Q: The target is an HMG box domain-containing protein from Rhizopus, possibly just one domain of it: MKTSTRSRSDASKIPRPMNSFMIYRLEKQREIVKECPGANHRDISKIIAKWWKEMSEEEKQSYRTKALMARHEHSQR
The starting binder is a nanobody: QVQLQESGGGLVQAGGSLRLSCAASGNISIDDFMGWYRQAPGKEREFVASILFGVITYYADSVKGRFTISRDNAKNTVYLQMNSLKPEDTAVYYCAVTKLGGSYPRFRKTYWGQGTQVTVSS

Modelled complex:
């Protein structure tokens, strides 16, 4: 397996790409707010974190693919 | 996949109380959002209350302090206790179950009951 040469850029200057959990959280947060308009963000975050923890590695794969694509785009800037 | 049966609607005078029930069957999990919406004539369906994990509750501002949602997890039945009813509460009340967890399906799926009429006379 080739070692990645992607440098870690100065995070204070360039926004970091979303990791797989952040992508999942963003998708689910929009849906939860539609279902529970009164829900606070702390409760939303707990729910999403529980769902993520319960997902199998196979179920998480699409989000990992999205995160890899976002990292690739970030490194090309 | 999910079937919902509402009951408990009817005619009541202002200031009165009603208790709605919604029995859910089929593929139901503690993680599913269960709740109530309502639709008055000529208006869009609006959120009333929801419950998650049988304990975390959310309410529309218009019903806070007067309505209480609860769930019997063993029976997969959700209740809406409606107190201090006002003519403005007159609507068809719908039970809903929403599935949001997991990766597939990625988008929410909401199952609706047929609705139960609540009429509050002045």
């Amino acid at each position: 397996m080739k070692t990645s040469t992607r440098s870690r850029s100065d995070a204070s200057k360039i926004p970091r790409p979303m990791n797989s959990f952040m992508i999942y959280r963003l998708e689910k947060q929009r849906e939860i707010v539609k279902e529970c308009p009164g829900a606070n963000h702390r409760d939303i975050s707990k729910i999403i974190a529980k769902w993520w923890k319960e997902m199998s590695e196979e179920e998480k794969q699409s989000y990992r693919t999205k995160a890899l694509m976002a990292r690739h785009e970030h490194s090309q800037r | 996949q999910v079937q919902l049966q509402e009951s408990g609607g009817g005619l009541v005078q202002a200031g009165g109380s009603l208790r709605l029930s919604c029995a859910a069957s089929g593929n139901i999990s503690i993680d599913d959002f269960m709740g109530w919406y309502r639709q008055a004539p000529g208006k869009e369906r609006e959120f009333v209350a929801s419950i998650l994990f049988g304990v975390i509750t959310y309410y529309a501002d218009s019903v806070k302090g007067r309505f209480t949602i609860s769930r019997d997890n063993a029976k997969n039945t959700v209740y809406l206790q409606m107190n201090s009813l006002k003519p403005e509460d007159t609507a068809v009340y719908y039970c809903a179950v929403t599935k949001l967890g997991g990766s597939y399906p990625r988008f929410r799926k909401t199952y609706w009951g047929q609705g139960t009429q609540v009429t509050v006379s002045s």
Where is the site?

A: It is a mostly helical surface between target Y24 and Y63, including a loop around C36 and P37. Numbering is sequential along each chain, with no antibody scheme. All structures and mutation effects here are computed, not measured. The starting nanobody, our first parent, has no reliable pose.

Q: Does Y58R/L100E make the binder stickier?

A: No, it is predicted to be less sticky. Neither version docks convincingly, so no contacts explain these CDR2 and CDR3 mutations. The parent stays.

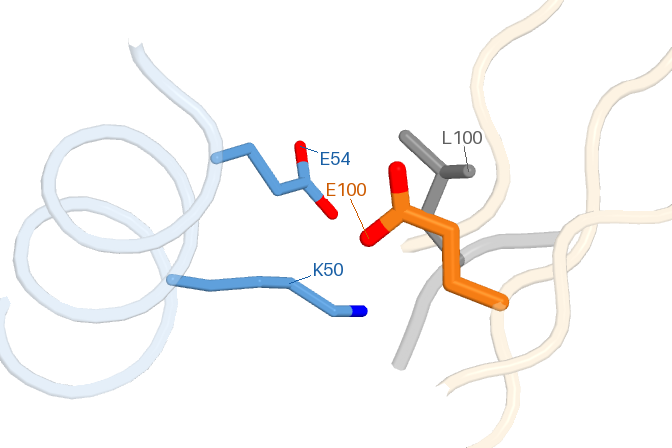
L100E is overlaid near target K50 and E54, with the old side chain gray, the new one orange and target residues blue. The close-ups each come from a single predicted structure, whose polar contacts are dashed; the description keeps to bonds found in a majority of the models.

Q: Does S50F/L100R, in the same loops, reduce the binder's hold?

A: Yes, the predicted hold is reduced. The pose remains unresolved, leaving the cause unknown, and both mutations are dropped.

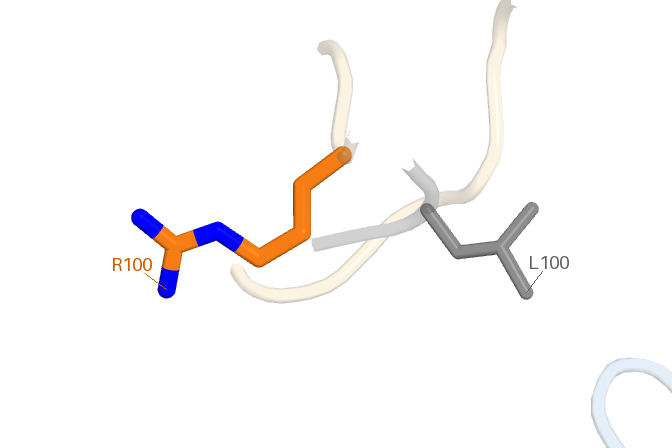
L100R is overlaid, with no target residue close enough to draw.

Q: Is binding preserved with D31Y/L52F, in CDR1 and CDR2?

A: No, predicted binding falls. With two new aromatic rings there is still no dependable pose to interpret. The parent stands.

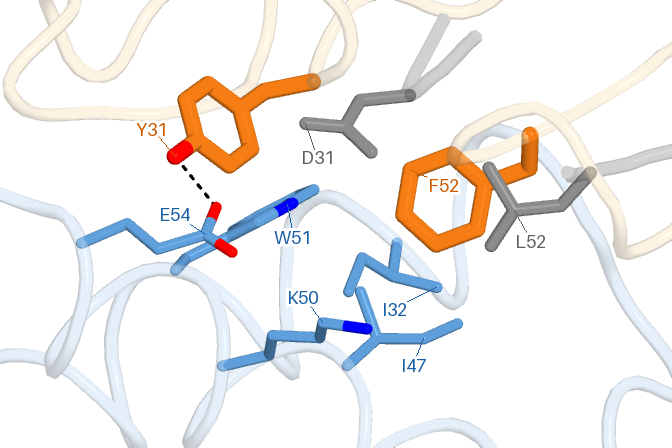
D31Y and L52F appear with target I32, I47, K50, W51 and E54.

Q: Would G101K/Y104G in CDR3 be a gain or a loss?

A: A predicted gain, and a credible pose emerges. Binder K101 lies against target W51 and forms a salt bridge with E54, though near the like-charged K50. Binder G104 hydrogen-bonds through its backbone to target Y63. Lysine suits an aromatic ring beside an acid, and glycine may let the loop approach closely, but either could be responsible. This becomes the parent.

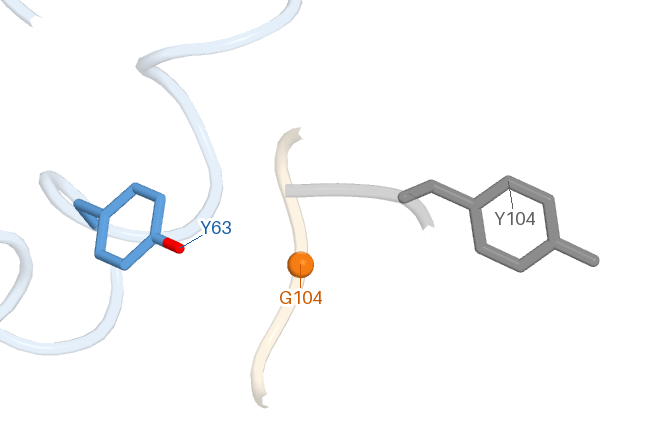
Y104G is overlaid beside target Y63.

Q: Does I56A/R108Q make it stickier?

A: No, it is modelled as about equally sticky. In CDR2, alanine only grazes target D43, which isoleucine rested against. In CDR3, glutamine hydrogen-bonds to target E31 but gives up arginine's salt bridges to E31 and E35. Binder F33 also leaves target E35. These contacts seem dispensable here, but the parent is kept.

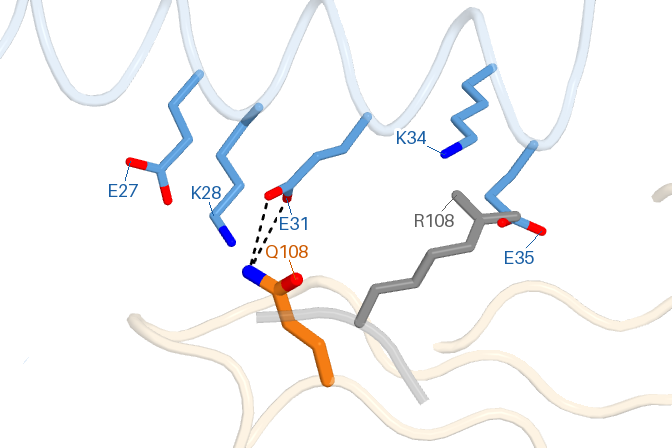
R108Q is shown with target E31, K34 and E35.

Q: Does F33I/Y58S/L100V weaken the hold?

A: No, the predicted hold becomes much firmer. In CDR1, I33 keeps phenylalanine's contacts with target I32, E35 and C36, losing W51. Tyrosine 58 lay against target C36, G38 and A39, whereas serine nestles against C36 and P37 and hydrogen-bonds to their backbone. Binder V100 retains the backbone bond to target K28 and packing on E31 and W51, releasing I32 and E35.

Binder F47 also reaches target P37, and binder L52 moves from target I47 to I32. Smaller side chains may allow a closer fit, though no single mutation can be credited. All three carry forward.

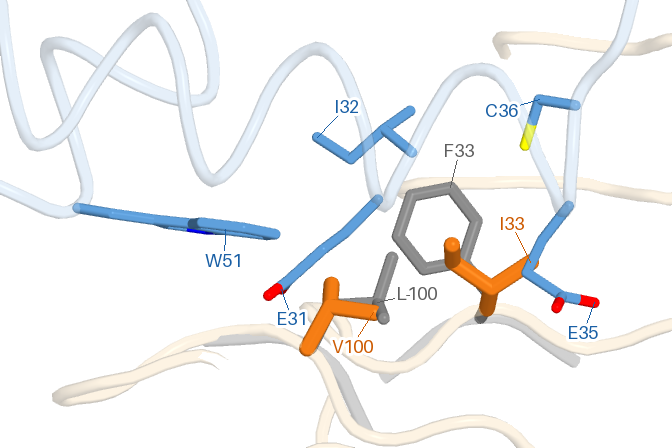
L100V and F33I are shown among target E31, I32, E35, C36 and W51.

Q: Is binding preserved with G102W/G104Y/P105K?

A: No, predicted binding drops sharply and the pose is lost. In the parent's CDR3, G102 makes a backbone hydrogen bond to target K28, G104 does so to E27 and Y63, and P105 leans on E27. Large rings may not fit this close approach, and losing proline could reshape the loop. The parent stays.

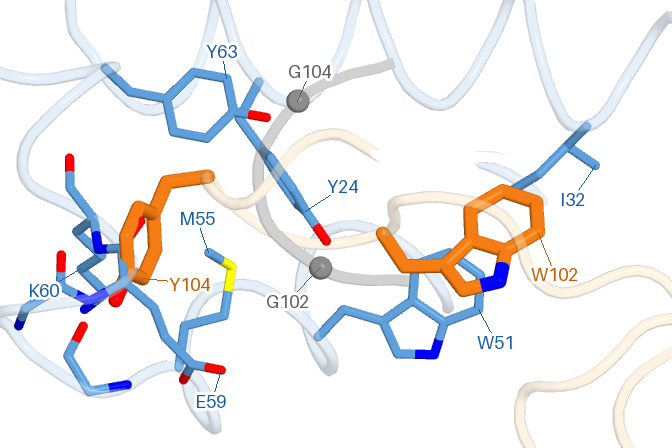
G102W and G104Y are overlaid near target Y24, W51, M55 and Y63.

Q: Would S58I/G102Y be a gain or a loss?

A: A large predicted loss, with no trustworthy pose. Isoleucine lacks serine's hydroxyl for bonding to the target's C36–P37 backbone, and tyrosine may crowd the approach to target K28. Neither is kept.

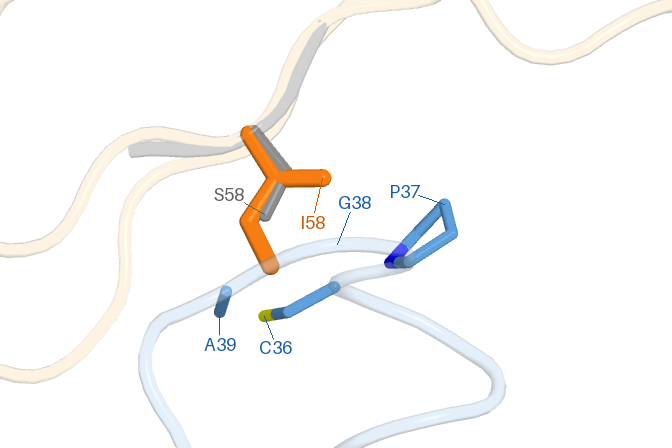
S58I is overlaid on the target loop from C36 to A39.

Q: Does S58F/V100I/G104S make it stickier?

A: No, it is predicted to be far less sticky. Binder F58 contacts target C36 and A39 without serine's hydrogen bonds. Binder I100 adds target I32 to valine's contacts, while S104 merely brushes E27, K28 and Y63, losing glycine's backbone bonds. Binder S50 also loses its bond to target E35, although binder T98 gains one. New packing apparently fails to offset the lost bonds, and the parent remains.

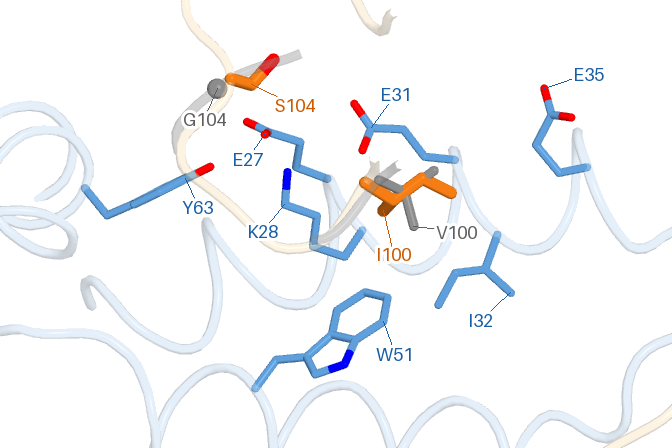
V100I and G104S appear with target E27, K28, I32, W51 and Y63.

Q: Does V100P/S103G reduce the hold?

A: Yes, the predicted hold is greatly reduced, and docking becomes uncertain. Proline has no amide hydrogen and restricts the backbone, which could disturb valine's bond to target K28. Binder S103 only skims the target around E59 and Y63, but glycine might loosen CDR3. Both are discarded.

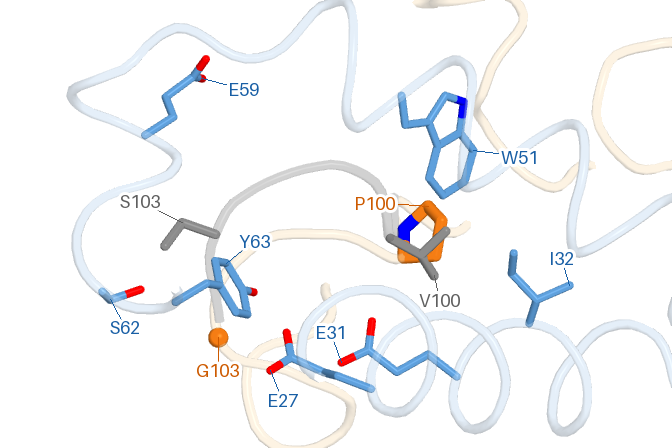
V100P and S103G are overlaid near target E31, W51, E59 and Y63.

Q: Is binding preserved with R106Q/R108Y in CDR3?

A: Preserved and improved, by prediction. Binder position 106 has no consistent target contact either way. At 108, arginine touched target E31 and formed a salt bridge with E35; tyrosine lies against both and hydrogen-bonds to E35. Binder G104 gains a backbone bond to target K28. The ring plausibly covers the glutamates' carbon chains, though R106Q may help indirectly. This is the new parent.

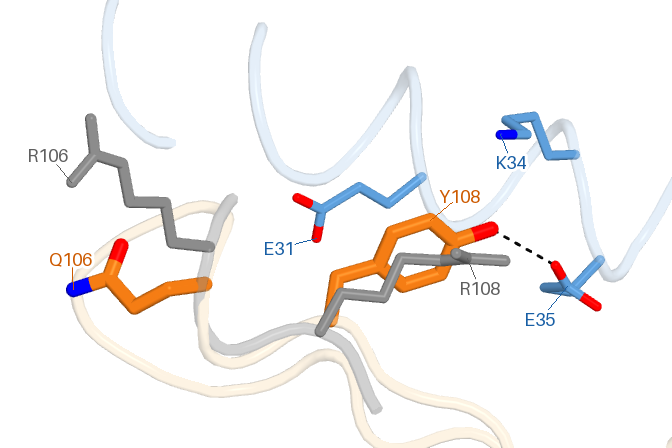
R108Y and R106Q are shown with target E31, K34 and E35.

Q: Would G104A/P105F be a gain or a loss?

A: A large predicted loss, leaving no convincing pose. Binder G104 bonded to target K28 and Y63, while P105 only lightly met E27 and E31. The pair may set a turn that the replacements distort. The parent is retained.

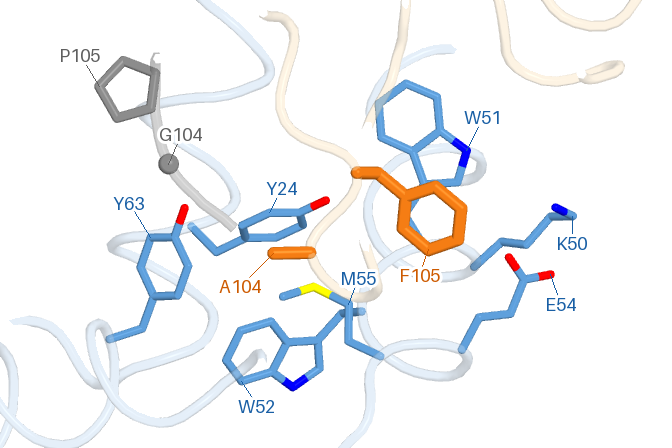
P105F and G104A are overlaid near target Y24, W51, M55 and Y63.

Q: Does D31S/G102D make it stickier?

A: No, it is computed to be much less sticky. Binder S31 keeps aspartate's hydrogen bond and packing with target W51 and avoids the like-charged E54, but loses the salt bridge to K50. Binder D102 keeps the backbone bond to target K28, while G104 loses its own, and K101 gains one to target Y24. The missing bridge or a disturbed CDR3 could be responsible. The parent stays.

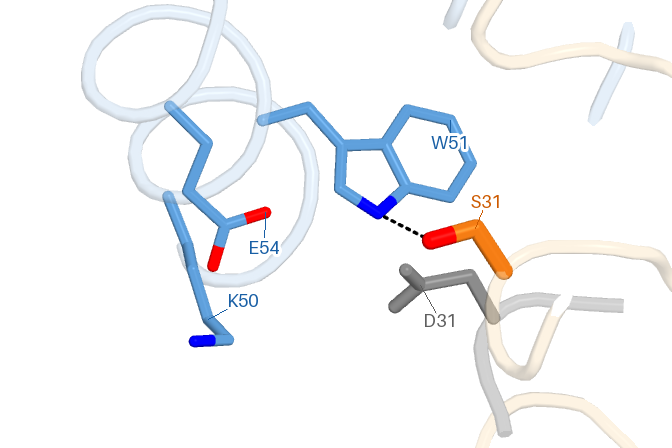
D31S is shown beside target K50, W51 and E54.

Q: Does I33L/S50R weaken the hold?

A: Yes, the predicted hold is far weaker, with no reliable placement. Binder I33 fitted against target I32, E35 and C36, and binder S50 bonded to the backbone of E35. Arginine may be too long for that space, or leucine the wrong shape. Neither carries forward.

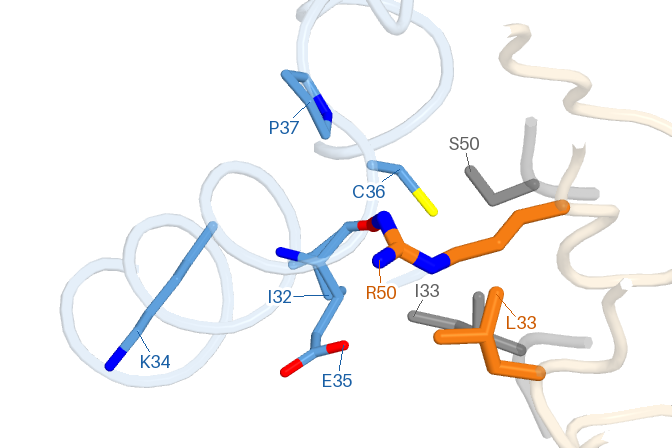
S50R and I33L appear with target I32, E35, C36 and P37.

Q: Is binding preserved with V100E/S103R?

A: No, predicted binding falls steeply and the pose becomes unclear. Glutamate would put an acid where valine meets target E31 and W51. Arginine replaces a small serine that now rests on target E59 and bonds to its backbone. Repulsion or crowding is plausible, and the parent stands.

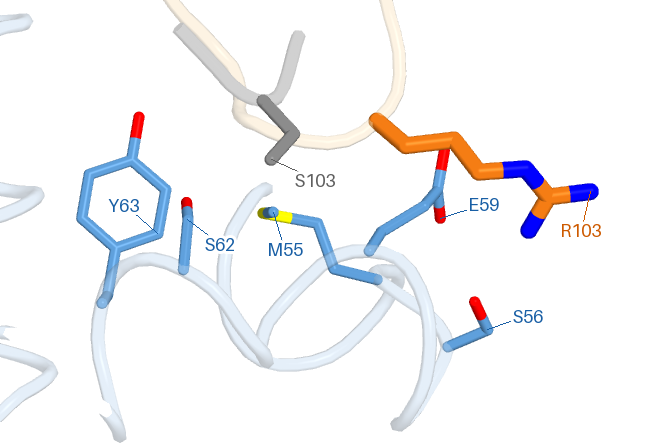
S103R is overlaid near target M55, E59, S62 and Y63.

Q: Would L52I/G104D be a gain or a loss?

A: A predicted loss. Binder I52 adds target C36 to leucine's contact with I32, but D104 loses glycine's bonds to target K28 and Y63 and finds no lasting partner. Binder S58 also stops packing against target P37. The lost contacts probably outweigh the added one, so the parent stays.

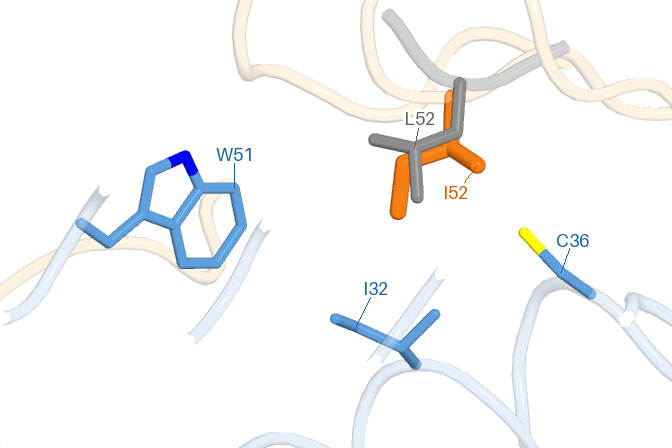
L52I is shown with target I32, C36 and W51.

Q: Which design comes out best?

A: The one carrying F33I/Y58S/L100V/G101K/Y104G/R106Q/R108Y. Its predicted binding is far better than the start's, with a moderately confident interface: QVQLQESGGGLVQAGGSLRLSCAASGNISIDDIMGWYRQAPGKEREFVASILFGVITSYADSVKGRFTISRDNAKNTVYLQMNSLKPEDTAVYYCAVTKVKGSGPQFYKTYWGQGTQVTVSS

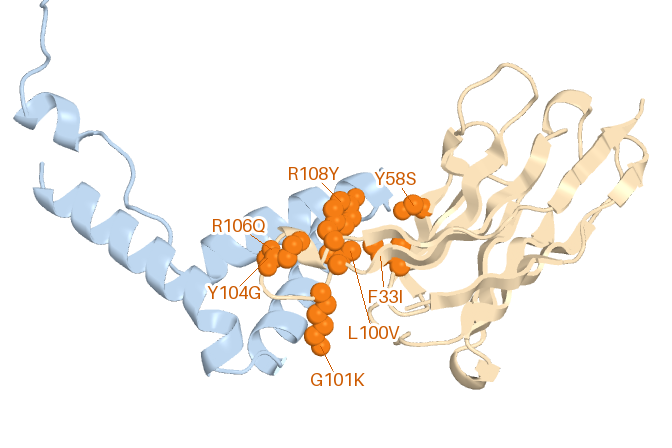
The final complex has the target pale blue, the binder pale orange and the mutated side chains as orange spheres.

Q: What does this target want from a binder?

A: The predictions favor compact hydrophobic side chains at binder 33, 52 and 100, against target I32, C36 and W51, and serines at binder 50 and 58 for the target backbone from E35 to P37. Binder D31 and K101 supply opposite charges to target K50 and E54, while binder Y108 covers target E31 and E35. Glycines at binder 102 and 104 appear to bring the CDR3 backbone up to target K28 and Y63.

The predictions argue against replacing those glycines, adding bulk at binder 50 or 58, or putting charge or proline at binder 100. Since every mutation came with others, these preferences remain inferences.